# Editing a nanobody against a Corynebacterium oxidoreductase

The target is a putative oxidoreductase from Corynebacterium, possibly one domain of it: MKSKNCFRPFRNLFVRRILLAMTDPTPTSCQQAAFRDIFRGHPAGVALITATVDGEPAGITVSSVASLSLDPLSISFSLMKRTGSAERILRSRSQLVHFLSDAQSSIARSFAQSSADRFSESQGWQLAETGEPLLADARAVLRVHILDAARAGESTLIAAEVTDVLKAPDPAHPEDDIPALIFKDRRYFSSAQLKSD

The starting nanobody, numbered sequentially along its chain: EVQLVESGGGLVQAGGSLRLSCAASGRTRFILSVGWFRQAPGKERTFVARIPLYSSATYYADSVKGRFTISRDNAKNTVYLQMNSLKPEDTAIYYCAAKSLVKSVKEFAYWGQGTQVTVSS

The predicted pose of the binder on its target:
């Protein structure tokens, strides 16, 4: 008999009416906590998005990349901010989307938060033909350009058209597929331990 | 490591022209941007022009806009500074500098030895 509900019980009608009129952050805060708990447990593939604007490189780790459409060939992803690296990515002409391997958790952490260890020699960077920082050892790499963007609070949802496939799994040799980096419960995991049906 | 070598400096009369070259060698595939800087006698090194290597954009100091043109030849790993309508105030040592992805993304990490430009009145 321990049903956890993020909805607070009603108090008397007068007190509840006053709380609603003054801004009612308690139900919203409870819903925000439940929302965070849901997504904390939701496993997601990890990607690293890179760009270069005016000779300035930028990179951001995301777990929000999804296939969007085959026509135009497109993906979606979201950025939590519009400043710093996110601002550079949003105004760049093109971006690389790296689908990270299970061996790349260290670099995923470096680009998930502010760090002095971005774009260090030990991280194995190259430059793509169009100037974006490239991790050739990722599982897959797409070049994209932003089609449209929608704001939600400080976050931005992006639709981007795929303009090139720099690296993809080889369908003739699926035994050579590189295990993916997965994010769940604030931790990184390898897809190599997944059981298939 | 990147090595940068400037050439094309010399003595020229006011109103004349010179073309400086900056040849890059070594790990040049990591270069994001190349710039020209100059240092007059007794003065600080100042910015002249910059070209990002993966963009059509170019950037100039106000004092040289309309007179100087930065350009590149990627096949030769060379950046040029065409200097026209030269003035005695342009007299300086001119340095080529490169910003690299893996050395320091915030600052120009590689510098040439410089080439002297002298503009006589």
């Amino acid at each position: 008999m321990k049903s956890k509900n993020c909805f607070r019980p009603f108090r008397n009608l007068f007190v509840r009416r006053i709380l609603l009129a003054m801004t009612d952050p308690t139900p919203t805060s409870c819903q925000q906590a439940a929302f965070r708990d849901i997504f904390r447990g939701h496993p997601a593939g990890v990607a690293l998005i890179t760009a270069t604007v005016d000779g300035e490189p930028a990179g951001i780790t995301v777990s929000s990349v999804a296939s969007l459409s085959l026509d135009p060939l497109s993906i979606s992803f979201s950025l939590m901010k519009r400043t710093g690296s996110a601002e550079r990515i949003l105004r760049s002409r093109s971006q690389l989307v790296h689908f990270l391997s299970d061996a790349q958790s260290s670099i995923a952490r470096s680009f998930a938060q502010s760090s002095a260890d971005r774009f260090s020699e030990s991280q194995g960077w190259q430059l793509a033909e169009t100037g974006e920082p490239l991790l050739a050892d990722a599982r897959a790499v797409l070049r994209v350009h932003i089609l449209d963007a929608a704001r939600a609070g400080e976050s931005t949802l992006i639709a981007a058209e795929v303009t090139d496939v720099l690296k993809a799994p080889d369908p003739a040799h699926p035994e050579d597929d590189i295990p993916a980096l997965i994010f769940k419960d604030r931790r990184y995991f390898s897809s190599a331990q997944l059981k298939s049906d | 490591e990147v090595q940068l070598v400037e050439s094309g400096g010399g003595l020229v009369q006011a109103g004349g022209s010179l073309r400086l070259s900056c040849a890059a060698s070594g790990r040049t595939r990591f270069i994001l941007s190349v710039g020209w800087f100059r240092q007059a006698p007794g003065k600080e090194r100042t910015f002249v022009a910059r070209i990002p290597l993966y963009s059509s954009a170019t950037y100039y100091a106000d004092s040289v806009k309309g007179r100087f043109t930065i350009s590149r030849d990627n096949a030769k790993n060379t950046v040029y500074l065409q200097m026209n309508s030269l003035k005695p105030e342009d007299t300086a040592i001119y340095y080529c500098a490169a910003k690299s992805l893996v050395k320091s993304v915030k600052e120009f990490a590689y510098w040439g030895q410089g080439t002297q430009v002298t503009v006589s009145s």

All structures and effects described here come from computational prediction, not measurement.

## 1. What does Tyr54→His + Ser55→Glu do in the binder's CDR2?

Predicted binding is stronger, and this variant becomes the running best. Tyr54 lies against the target's Leu127, Glu129, Thr130 and Gly131, while the smaller histidine keeps only Thr130 and Gly131. Ser55 has no lasting contact, but glutamate rests against the target's Val53 and Asp54 and hydrogen-bonds to the backbone of Asp54 and Gly55.

Those bonds may outweigh both the negative charge placed near Asp54 and a lost contact between the binder's Val102 and the target's Glu121. Since the edits arrive together, neither can take the credit alone.

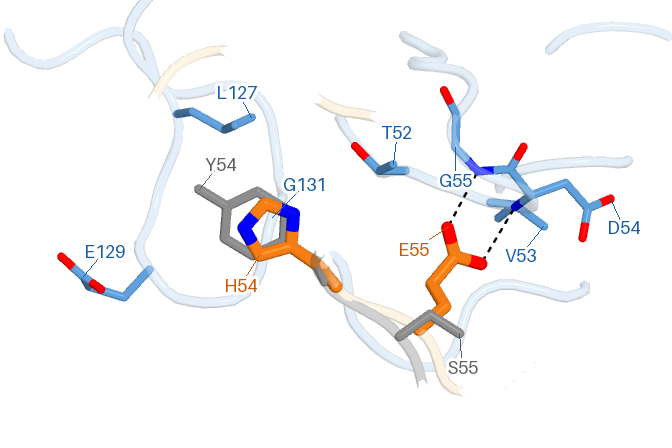
Tyr54→His + Ser55→Glu near the target's Val53, Asp54, Gly55 and Gly131, with old side chains in gray, new ones in orange and target residues in blue. In every panel, a dashed line is a polar contact in that particular model; the text goes by what most predictions agree on, which may be fewer bonds.

## 2. How does Val102→Leu fare in CDR3?

It comes out ahead in the prediction and is carried forward. In the running best, valine only grazes the target's Phe119, Glu121 and Trp125. Leucine, one carbon longer, settles against Glu121, which sits in a helix. Glutamate has a nonpolar stretch before its charged tip, so the extra reach plausibly gives a closer fit.

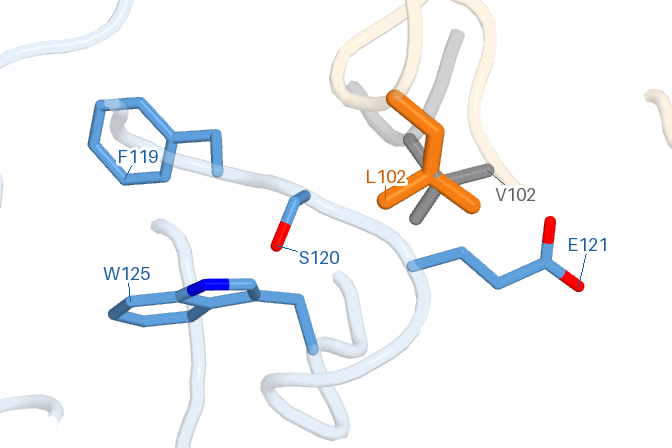
Val102→Leu beside the target's Phe119, Ser120, Glu121 and Trp125.

## 3. What follows from Lys106→Ser in CDR3?

Predicted affinity is about the same, and the running best keeps its lysine. Neither side chain holds a steady contact with the target, which probably explains why removing the length and positive charge matters so little.

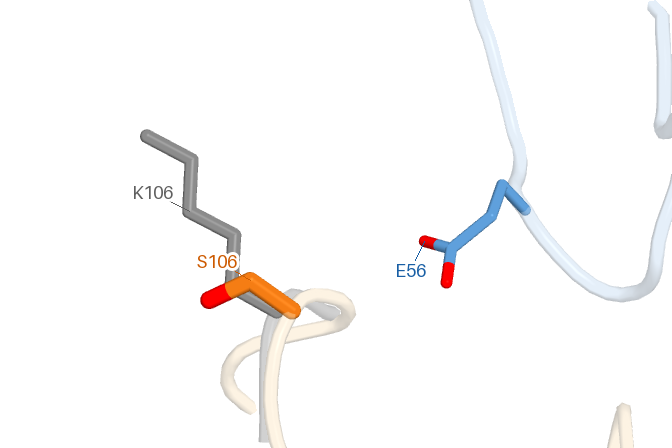
Lys106→Ser, shown with the target's Glu56.

## 4. What happens with His54→Gln + Glu55→Trp?

Predicted binding is much weaker, so both edits are dropped. The variant cannot be placed reliably on the target, leaving only the old contacts to reason from. The binder's His54 lies on the target's Thr130 and Gly131, and its Glu55 bonds to the backbone of the target's Asp54 and Gly55. Tryptophan cannot accept hydrogen bonds as a carboxylate does and may crowd that loop, though the loss of the histidine ring could also contribute.

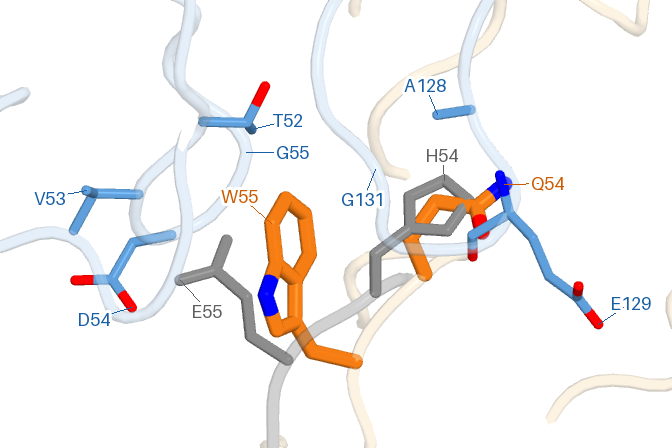
His54→Gln + Glu55→Trp near the target's Val53, Asp54, Gly55, Glu129 and Gly131.

## 5. Where does Arg29→Leu + Ser33→Thr + Leu101→Phe lead?

This variant falls far behind the running best in the prediction, with no dependable binding position. In CDR1, Arg29 only brushes the target's Leu127, and Ser33 its Gly55. Leu101 in CDR3 is more deeply engaged, nestling among the target's Pro57, Phe119 and Pro133. That makes the larger phenylalanine the natural suspect, but this variant cannot separate the three edits.

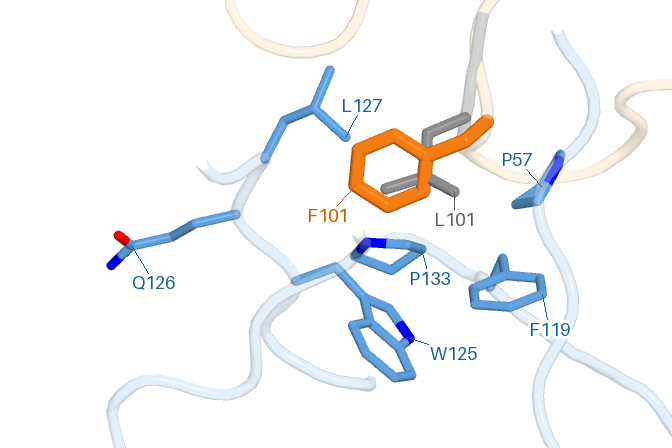
Leu101→Phe among the target's Pro57, Phe119, Trp125, Leu127 and Pro133.

## 6. What is the effect of Pro52→Ala in CDR2?

Predicted binding hardly changes, and proline stays. The proline ring rests on the target's Asp54 and Gly55, whereas alanine reaches only Asp54. Meanwhile, the binder's Glu55 gains a contact with the target's Thr52 and a hydrogen bond to the backbone of Val53. The loss and gains may cancel, suggesting that a small nonpolar residue is enough here.

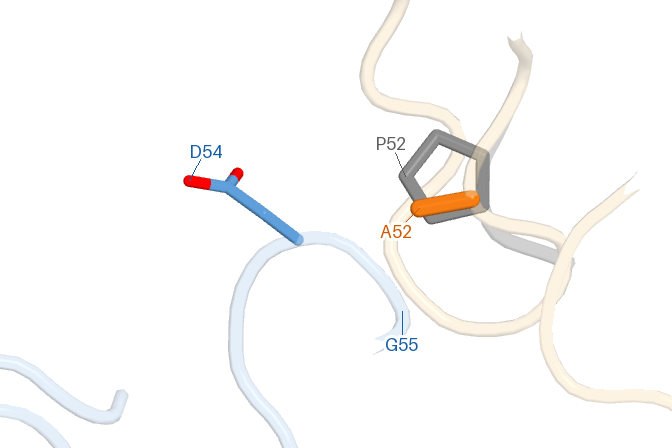
Pro52→Ala next to the target's Asp54 and Gly55.

## 7. How does the binder respond to Arg27→Tyr + Leu32→Ser + Arg50→Asp?

Its predicted affinity is far lower, and the edits are discarded. No trustworthy complex emerges, but each replaced residue has a role in the running best. In CDR1, Arg27 forms a salt bridge with the target's Glu121, and Leu32 covers its Gly55, Pro57 and Leu127. In CDR2, Arg50 hydrogen-bonds to the backbone of the target's Asp54.

Tyrosine removes the positive charge, serine gives up nonpolar bulk, and aspartate brings a negative charge toward an acidic loop. Any of these could account for the drop.

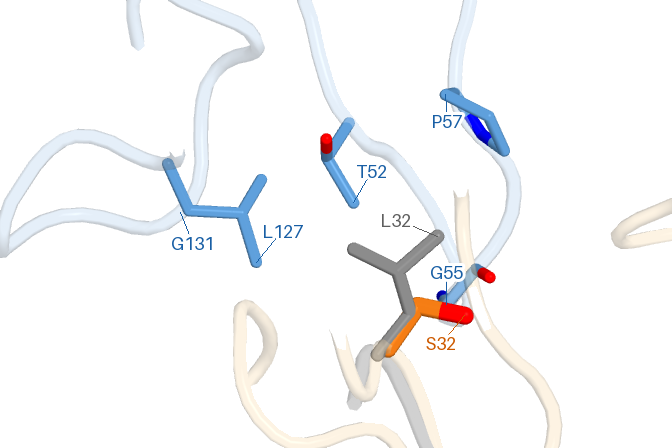
Leu32→Ser near the target's Gly55, Pro57 and Leu127, with the variant laid onto the earlier design's pose.

## 8. What comes of Tyr59→Arg + Leu101→Arg + Leu102→Pro?

The prediction puts it far behind, with its placement uncertain, and the running best stands. Tyr59 in CDR2 both leans on and hydrogen-bonds to the target's Asp54. Arginine might pair with that aspartate, but it lacks the ring's shape. At binder position 101, arginine would push a charge into the nonpolar patch of the target's Pro57, Phe119 and Pro133. Proline at 102 could bend CDR3 and lose leucine's contact with the target's Glu121. The share of each edit is unknown.

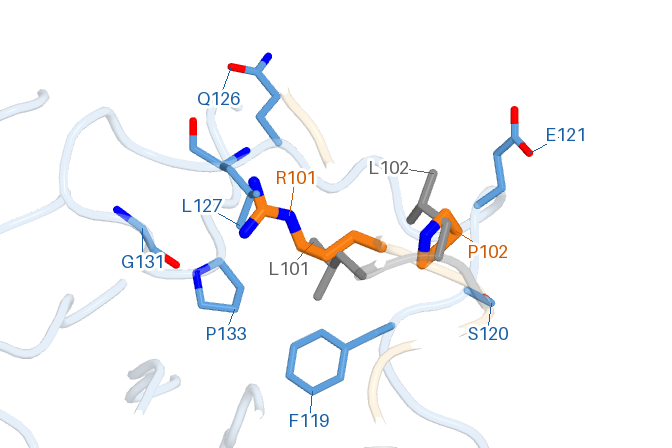
Leu101→Arg + Leu102→Pro near the target's Phe119, Glu121, Leu127 and Pro133, with the variant laid onto the earlier design's pose.

## 9. What does Ile31→Thr + Glu55→Met + Tyr59→Phe change?

It makes predicted binding much weaker and is not kept. The model finds no convincing way to dock the variant. Ile31 in CDR1 makes only glancing contact with the target's Leu127, but the other edits both remove polar groups facing the target's Asp54 loop. Methionine lacks the carboxylate of the binder's Glu55, and phenylalanine lacks the hydroxyl of Tyr59. Lost hydrogen bonds are a plausible cause, although no edit is isolated.

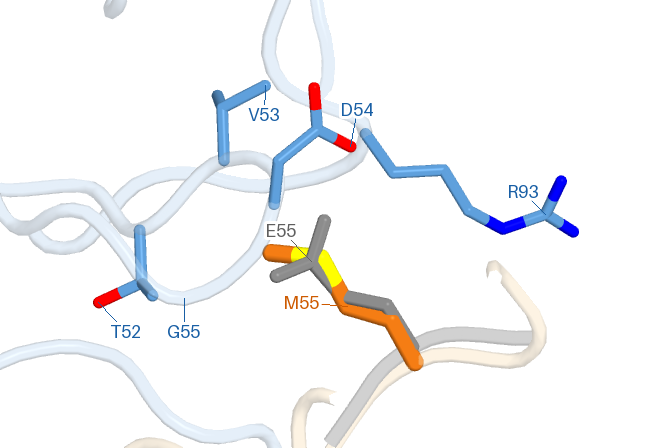
Glu55→Met near the target's Thr52, Val53, Asp54, Gly55 and Arg93.

## 10. How does Pro52→Asn turn out?

Predicted affinity is lower, so proline is retained. Asparagine touches the same target residues, Asp54 and Gly55, and the losses appear elsewhere. The binder's Arg50 gives up its hydrogen bond to the Asp54 backbone, Tyr59 stops leaning on Asp54, and Lys99 in CDR3 loses its salt bridge with the target's Glu56.

Because alanine is tolerated, the missing proline ring is unlikely to be the whole reason. The larger, polar asparagine may shift how the neighboring residues meet the loop.

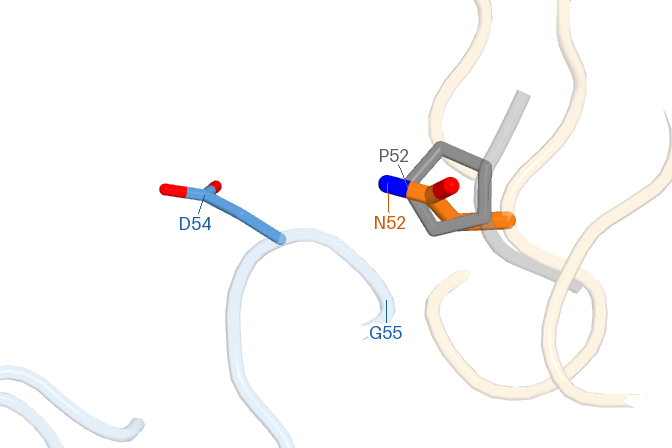
Pro52→Asn against the target's Asp54 and Gly55.

## 11. What does Leu101→Phe do on its own?

Predicted binding is far weaker, and leucine stays. As in variant 5, the binder has no reliable placement, and this edit alone is enough to reproduce that result. Leucine fits among the target's Pro57, Phe119 and Pro133. Phenylalanine is also hydrophobic, so the likely problem is shape: a broad, rigid ring may not fit where a branched chain does.

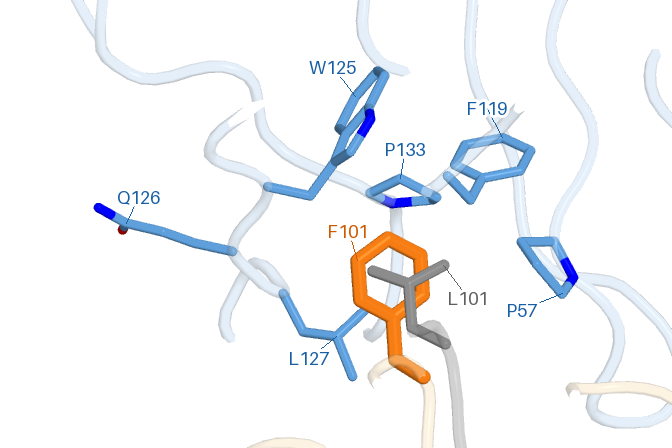
Leu101→Phe with the target's Pro57, Phe119, Trp125, Gln126, Leu127 and Pro133.

## 12. How does Ser33→Phe + Arg50→Tyr + Tyr59→Arg compare?

It trails the running best by a wide margin in the prediction and is set aside. Its position on the target is unresolved. All three original residues face the same target loop, with Ser33 skimming Gly55 and both Arg50 and Tyr59 hydrogen-bonding to Asp54. Swapping arginine and tyrosine preserves net charge but probably misplaces those bonds, and phenylalanine may add crowding.

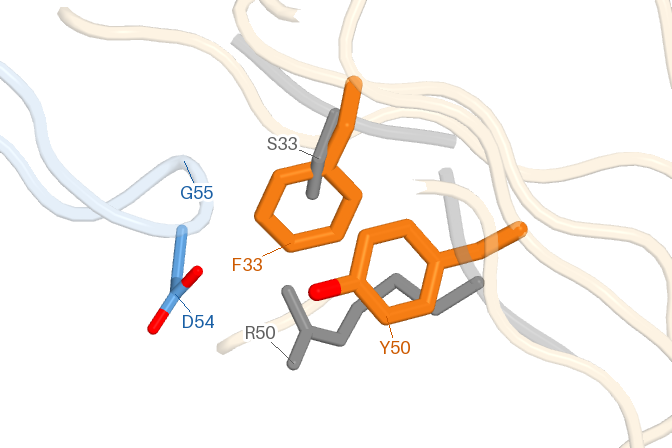
Ser33→Phe + Arg50→Tyr beside the target's Asp54 and Gly55.

## 13. What is the result of Ile31→Leu + Arg50→Tyr?

Predicted affinity is again much lower, with no credible docking, and neither edit is kept. Ile31→Leu is a conservative change at a residue that scarcely meets the target's Leu127. Arg50→Tyr removes both a positive charge near the acidic loop and the side chain that bonds to the target's Asp54 backbone. It looks the likelier cause, though it has not been tried alone.

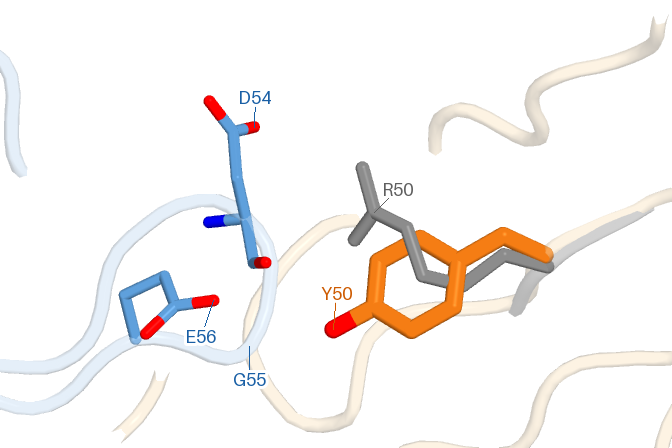
Arg50→Tyr near the target's Asp54, Gly55 and Glu56, with the variant laid onto the earlier design's pose.

## 14. How does Phe30→Gly + Glu55→Gln play out?

The variant comes out far behind in the prediction, cannot be positioned with confidence, and is dropped. Phe30 in CDR1 lies against the target's Gln126, and glycine removes that side chain while loosening the backbone. Glutamine at binder position 55 would ease repulsion from the target's Asp54, but may accept backbone hydrogen bonds less well than glutamate. Either edit could be responsible.

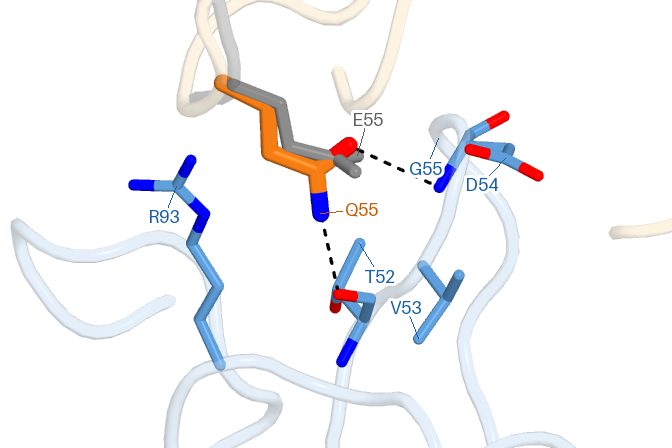
Glu55→Gln beside the target's Thr52, Val53, Asp54, Gly55 and Arg93.

## 15. What happens with Arg29→Ser + Phe30→Leu + Ala57→Ser?

Predicted affinity is higher, and all three edits join the running best. Ser29 brushes the target's Leu127 as arginine does, and Leu30 keeps phenylalanine's contact with Gln126. In CDR2, Ser57 lightly touches the target's Asp54, where alanine has no steady partner.

The clearest gain is elsewhere, as the binder's Leu102 now also rests on the target's Trp125. The binder may sit a little differently, but the contacts do not show which edit helps.

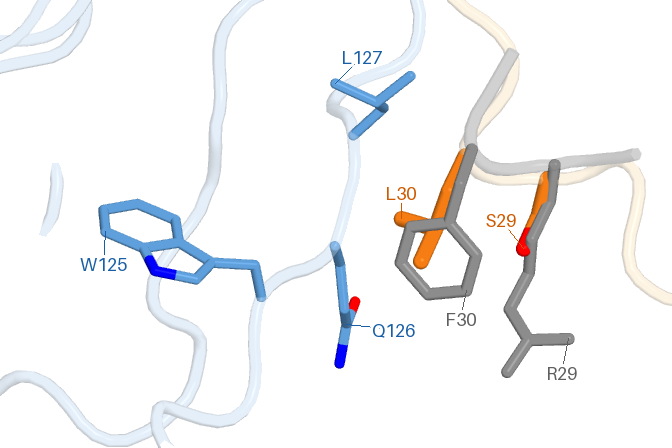
Arg29→Ser + Phe30→Leu near the target's Trp125, Gln126 and Leu127.

## 16. What does Lys106→Ser do in this new setting?

Predicted binding is essentially unchanged, and lysine remains. It still has no stable partner on the target, and serine only grazes the target's Glu56. As in variant 3, this position seems to contribute little.

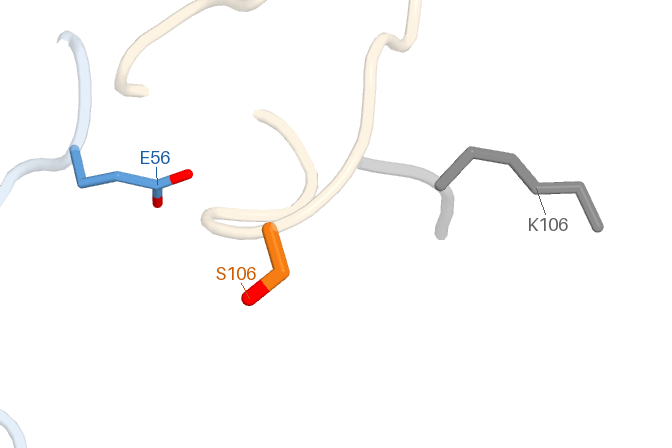
Lys106→Ser near the target's Glu56, with the old binder laid onto the new pose.

## Which design is best overall?

Variant 15 is the best, carrying Arg29→Ser + Phe30→Leu + Tyr54→His + Ser55→Glu + Ala57→Ser + Val102→Leu. Its predicted binding is much stronger than the starting nanobody's, although the modelled interface is only moderately confident.

Its sequence is: EVQLVESGGGLVQAGGSLRLSCAASGRTSLILSVGWFRQAPGKERTFVARIPLHESSTYYADSVKGRFTISRDNAKNTVYLQMNSLKPEDTAIYYCAAKSLLKSVKEFAYWGQGTQVTVSS

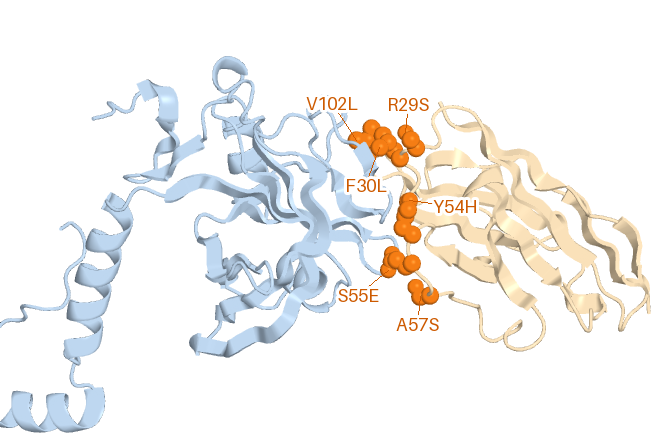
The whole final complex, with the target in pale blue, the binder in pale orange and side chains that differ from the start as orange spheres.

## What does this target want from a binder?

At the target's loop around Asp54 and Gly55, the predictions favor well-placed polar groups. The binder's Arg50, Glu55 and Tyr59 supply hydrogen bonds, and Lys99 pairs with the neighboring Glu56. Every variant replacing Arg50, Glu55 or Tyr59 falls far behind in the prediction, though always with other edits present. Binder position 52 suits a compact proline or alanine, and His54 lies on the target's Thr130 and Gly131.

On the nonpolar surface around the target's Pro57, Phe119, Leu127 and Pro133, the predictions favor leucines at binder positions 32 and 101, with the firmest evidence at 101. Leucine also beats valine at 102, reaching the target's Glu121 and, in the best design, Trp125. At binder position 30, leucine covers the target's Gln126 without needing a ring, while position 106 accepts lysine or serine.

The clearest things to avoid, according to the predictions, are phenylalanine at binder position 101 and asparagine at 52, along with combinations that strip hydrogen bonds from the target's Asp54 loop.